The target was a 2'-5' RNA ligase family protein from Pedobacter.

Target sequence: MSKSEIAPPLILTLRMDEHSQEYFNVLRRKHFPKQRNYLLAHLTLFHHLKENQQTIDAIRAIRSEIFDLQFTGLKFLGGGVAYAAESEPLMKIRHQIADALLDQLIPQDRQGYRPHITVQNKVSFENAKALFEELKATFRPISITAHGLDLWQYLGGPWRHHSHHPFQAKGKK

Starting minibinder sequence: SLLERTPGPLTYDQVLAILEEFADQGSASRAQLAEVFRRLAESSPDAGEDMMRFVEELKGRIDLARLAEVFVETAGPPD

Predicted complex (target, then binder):
Amino acid sequence: MSKSEIAPPLILTLRMDEHSQEYFNVLRRKHFPKQRNYLLAHLTLFHHLKENQQTIDAIRAIRSEIFDLQFTGLKFLGGGVAYAAESEPLMKIRHQIADALLDQLIPQDRQGYRPHITVQNKVSFENAKALFEELKATFRPISITAHGLDLWQYLGGPWRHHSHHPFQAKGKK
Amino acid sequence: SLLERTPGPLTYDQVLAILEEFADQGSASRAQLAEVFRRLAESSPDAGEDMMRFVEELKGRIDLARLAEVFVETAGPPD
């Protein structure tokens, strides 16, 4: 049996409103090296989940209304720049899923969850520092609306969409 | 050396002390630098920001371009 017969892992991301998605897509297209950029901008909750019913059930059990969240700062990655988010509802959702799936989580997903959107990576320290200082000089908090969760299959670079799990419209139970 | 005597993940202050020792000695191997940054990343969620502070603290004392290069190769997040 070859490794090509093993189901690809799933990645879980937050779906934001379309205007905010495009805002970050423009930044990533501009700053992420073109030859190494397979992806649109994304806010990841989990990097490696098994494609199985346990995973799907845990995600489908999430009951959340659409909520706003803020990017309150920038994070210097050494080789890039990310926008750092703060959101109590996001952290609650992330922790609920982590608790349900603890037995399968890889180390990267078990600890230190800091939600962010990377707009540049895999560049020199000097280029990353230059962008970080440029963005920091004009930084203002960015509010977005979180609409749901997306699952993706990891294909070794590119991602293939698996499923969408919408949140409920505000004012509903 | 401080690196050899300090087990486990490294805090900001431990990394700074180790890098200062390297600066006093006049050199450090790429492998030593990679180990330092790997172990920093195990304890610090903000290793990139830590690196910026190291660059300021050690300005004029160590080969900063080489230090930064090894950091980017070793500690960069996989996203």

All structures and binding effects described here are computed estimates that await experimental confirmation.

The first replacement, Val72Asp, fell in the binder's fourth helix, where valine lay against the target's Gly79 and Phe125. Compared with the starting design, its predicted binding was judged far worse. No reliable bound arrangement emerged, probably because a carboxylate was costly to bury against an aromatic ring. The starting design remained the current lead.

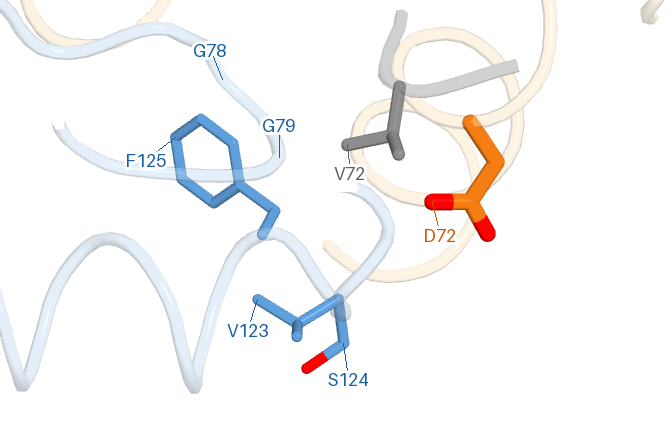
Val72Asp, overlaid on the earlier pose near the target's Gly79 and Phe125, with the old side chain gray, the new one orange and target residues blue. In every panel, a dashed line is a polar contact in that particular model; the text counts only contacts that most of the models share.

Ala68Gly removed a methyl group in the same helix that had rested on the target's Phe125. The replacement enhanced predicted affinity and was carried forward. Glycine only grazed the ring. The lost contact did not itself explain the gain, though the extra room may have let neighbouring side chains settle more closely.

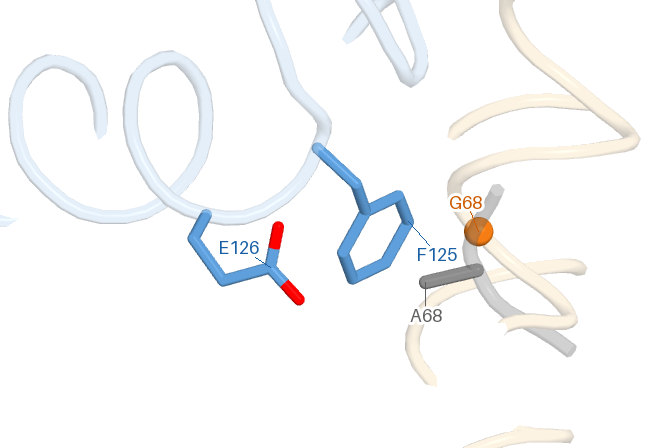
Ala68Gly beside the target's Phe125 and Glu126.

Glu49Asp shortened a side chain in the third helix that touched the target's Phe76 and hydrogen-bonded to its backbone. The variant gained predicted affinity and became the current lead. Aspartate kept both interactions, added a backbone-to-backbone hydrogen bond with Phe76 and contacted the target's Lys75, while the binder's Val72 reached the target's Gly78. The shorter side chain probably drew the binder closer to this strand.

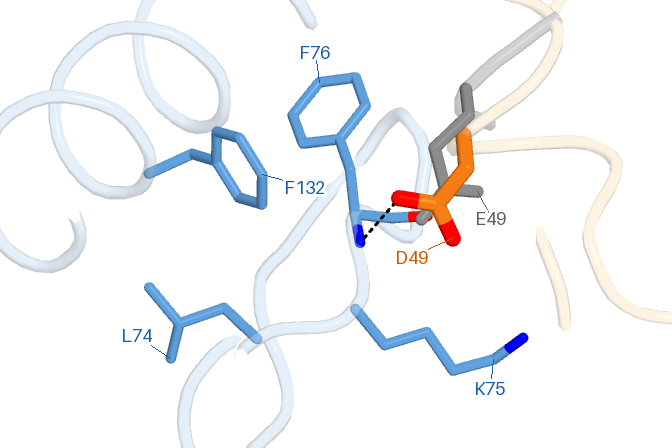
Glu49Asp with the target's Lys75 and Phe76.

Met51Gln altered another third-helix residue, one that leaned on the target's Phe125. Against the current lead, its modelled binding was judged far worse. The complex could not be placed with confidence. Glutamine is close to methionine in size, so its polar amide was the likely liability in this nonpolar setting.

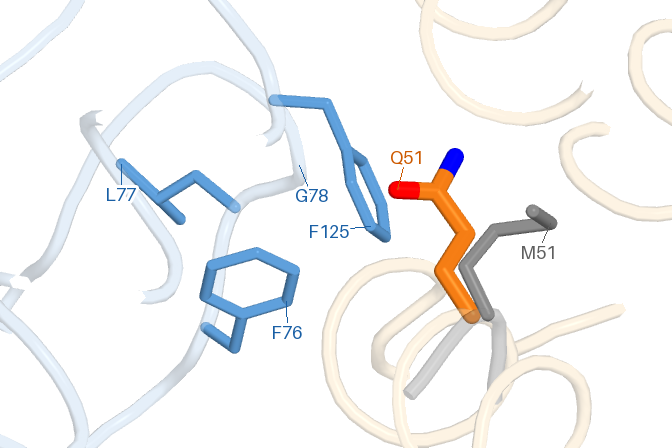
Met51Gln, overlaid on the earlier pose near the target's Phe76 and Phe125.

Asp49Thr replaced the aspartate that was hydrogen-bonded to the target's Phe76. It sharply reduced predicted affinity. Threonine hardly reached Phe76, and the binder also lost the hydrogen bond from Ala41 to the target's Gln111, the contact of Pro45 with Arg114 and the salt bridge from Asp46 to Lys75. A short, branched, neutral side chain apparently could not anchor this stretch.

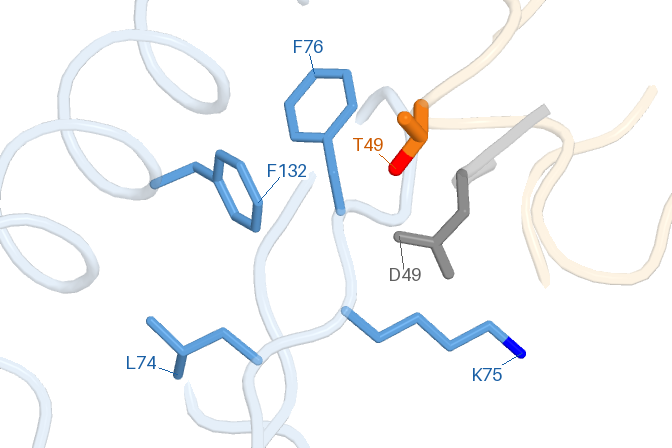
Asp49Thr with the target's Lys75 and Phe76.

Met52Leu + Gly76Pro + Pro78Asp changed the third helix and the binder's tail. Met52 had contacted the target's Phe76, Lys129 and Phe132; Gly76 had brushed its Leu77, and Pro78 its Gln108 and Asn121. The variant gained predicted affinity, and all three replacements were kept. Leucine retained methionine's partners, Pro76 made no lasting contact, and Asp78 lightly touched the target's Leu77, His116, Asn121 and Lys122. The binder's Pro77 lost its contact with Leu77 and its hydrogen bond to Asn121. Leucine and proline may have reduced flexibility, but no single replacement could be credited.

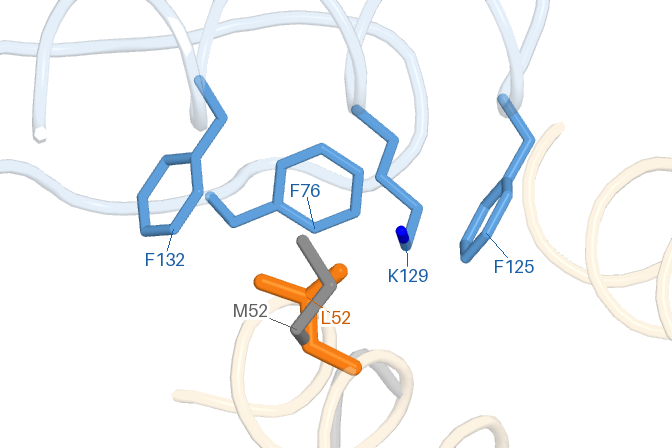
Met52Leu among the target's Phe76, Phe125, Lys129 and Phe132.

Leu64Val trimmed a fourth-helix residue that had no persistent contact with the target. Its computed binding was judged better, making it the current lead. Valine also stayed clear of the target, so the contacts offered no explanation; a change in the binder's own packing was possible.

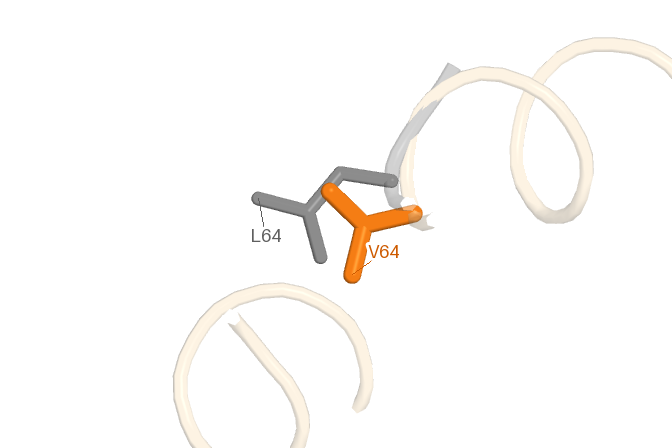
Leu64Val, with no target residue close enough to be drawn.

Asp46Glu + Met51Tyr + Asp79Ser altered three contact points. Asp46, in a loop, had formed salt bridges with the target's Lys75 and Arg114, Met51 had met its Phe125, and the backbone of the terminal Asp79 had hydrogen-bonded to its Arg28. The combination greatly reduced predicted affinity. It yielded no dependable model of the complex, and this variant alone could not show which replacement was responsible.

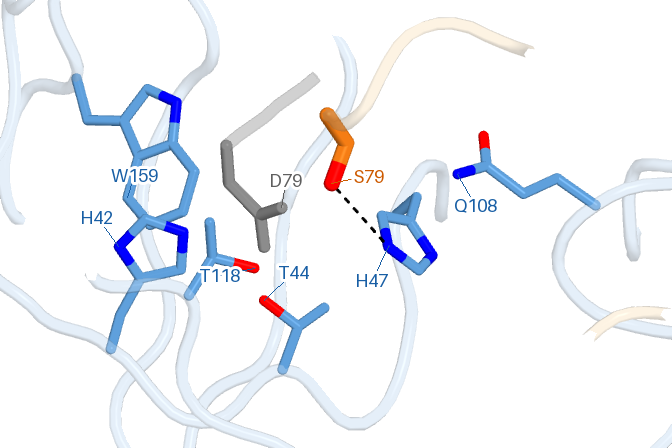
Asp79Ser near the target's His42, Thr44, His47 and Thr118.

Asp49Asn removed the charge, while keeping the shape, of the residue bonded to the target's Phe76. The variant lost predicted affinity. Asparagine kept one hydrogen bond to the Phe76 backbone but gave up the backbone-to-backbone bond and the close packing. Also lost were the binder's links from Ala41 to the target's Gln111, Pro45 to Gly112 and Asp46 to Lys75. Taken with glutamate and threonine, this suggested that both the charge and the short reach of aspartate mattered.

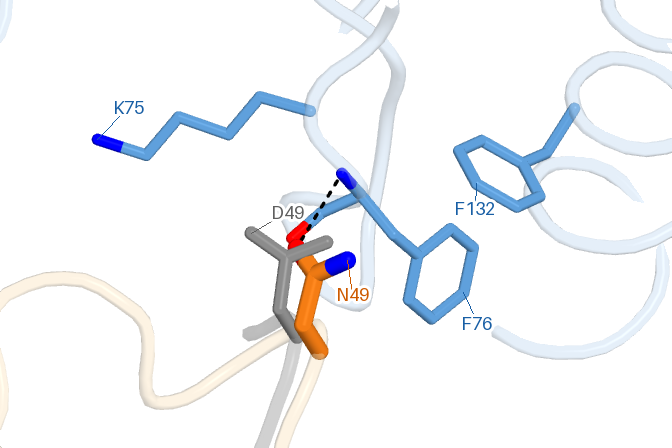
Asp49Asn with the target's Lys75 and Phe76.

Met51Tyr, now alone, replaced the methionine that lay against the target's Phe125. Its predicted binding was judged far worse than that of the current lead. Tyrosine still met Phe125, but the binder's Val55 no longer did. New contacts from Leu52 to Phe125 and from Asp78 to the target's His116 evidently did not compensate. With the glutamine result, this pointed to a site suited to a slim, nonpolar side chain. The tyrosine could also have accounted for the earlier triple variant's decline.

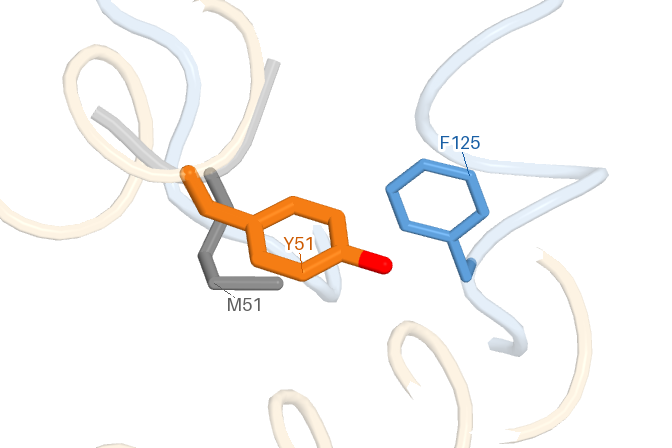
Met51Tyr beside the target's Phe125.

Phe71Ala removed a fourth-helix ring that covered the target's Gly78. The replacement greatly reduced predicted affinity. Alanine touched the target's Phe125 instead, while the binder's Met51 lost Phe125 and Val72 lost Gly78. In the tail, Asp78 gained a hydrogen bond to the target's His116, and Asp79 traded its backbone bond to Arg28 for a salt bridge. Glycine leaves a flat patch of exposed backbone, and the ring probably both filled that space and supported its neighbours.

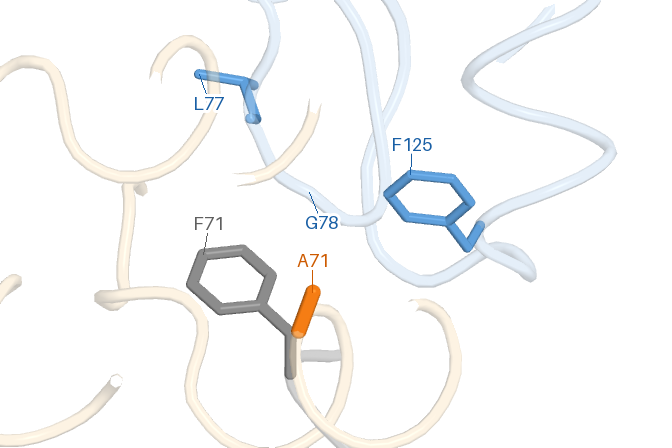
Phe71Ala near the target's Leu77, Gly78 and Phe125.

Leu52Ile moved the branch point of a side chain that contacted the target's Phe76, Lys129 and Phe132. The variant lost predicted affinity. Isoleucine kept the first two partners but missed Phe132, which methionine and leucine had both reached. Branching next to the backbone probably fitted this recess less well.

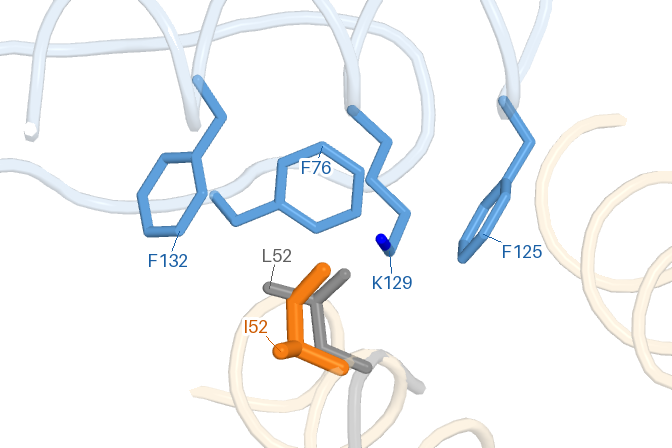
Leu52Ile among the target's Phe76, Lys129 and Phe132.

Ala41Phe enlarged a second-helix residue whose backbone hydrogen-bonded to the target's Gln111. Its modelled binding was judged about equivalent, and the current lead stood. The bond persisted and the ring found no partner, as might be expected of a contact made through the main chain.

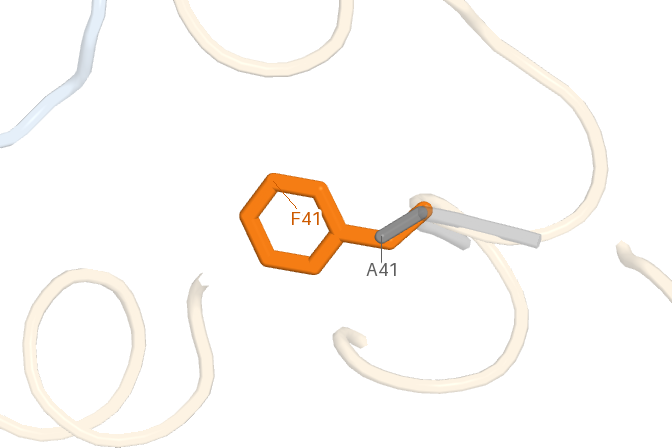
Ala41Phe, with no target residue close enough to be drawn.

Glu42Asp shortened the next residue, which also bonded to the target's Gln111 through its backbone. The replacement was roughly neutral for predicted affinity and was not retained. The hydrogen bond survived, suggesting that side-chain length mattered little there.

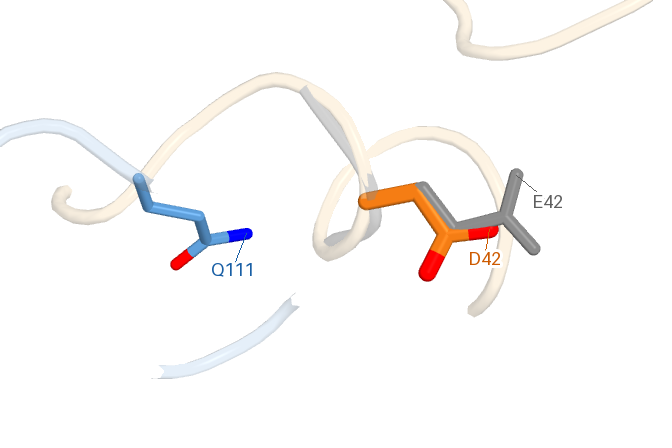
Glu42Asp beside the target's Gln111.

Asp79Asn neutralised the side chain of the terminal residue, whose backbone bonded to the target's Arg28. The variant kept about the same predicted affinity and did not displace the current lead. Asparagine made only glancing contacts with the target's Arg28, His42 and His47, so the lost bond probably contributed little.

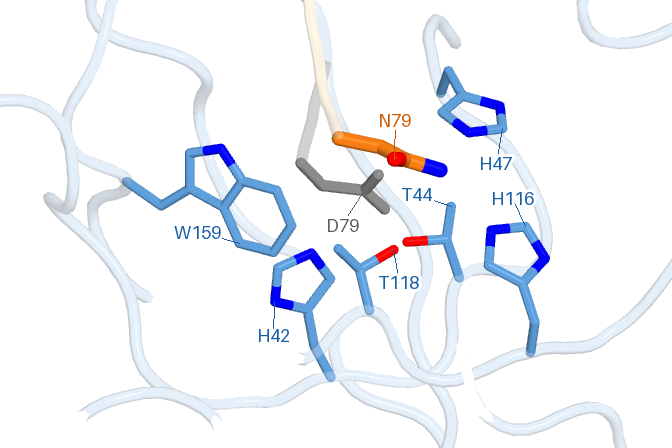
Asp79Asn near the target's His42, Thr44 and His47.

The best design overall carried Glu49Asp + Met52Leu + Leu64Val + Ala68Gly + Gly76Pro + Pro78Asp. Its predicted binding was far better than that of the starting design, and its interface was modelled with confidence.

Final sequence: SLLERTPGPLTYDQVLAILEEFADQGSASRAQLAEVFRRLAESSPDAGDDMLRFVEELKGRIDVARLGEVFVETAPPDD

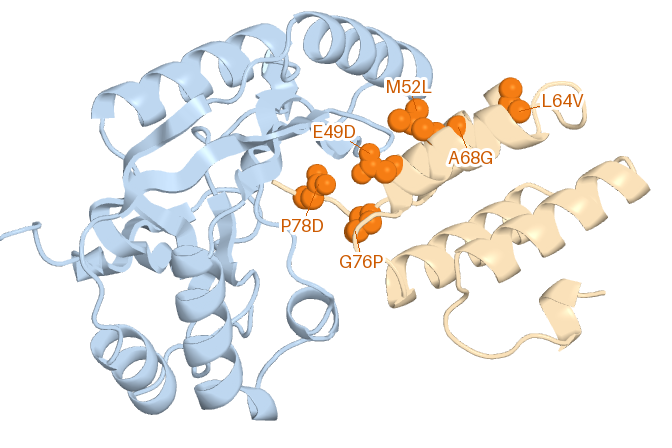
The whole final complex, with the target pale blue, the binder pale orange and side chains that differ from the start as orange spheres.

The predictions favored a closely fitted nonpolar surface around the target's Phe125, Gly78 and Gly79, supplied by the binder's Met51, Val55, Phe71 and Val72. They preferred a slim hydrophobic side chain at 51, a large ring at 71, a small nonpolar residue at 72 and glycine over alanine at 68. At 52, leucine reached the target's Phe76, Lys129 and Phe132. Beside this patch, they favored Asp49 against the target's Phe76 backbone, in an arrangement that preserved the salt bridges from the binder's Asp46 to Lys75 and Arg114. Binder positions 41, 42 and 79, which bonded through their backbones, tolerated the single replacements tried. The changes to avoid, by these estimates, were a charge at 72, a polar or bulky residue at 51, removal of the ring at 71, branching near the backbone at 52, and a longer or uncharged side chain at 49.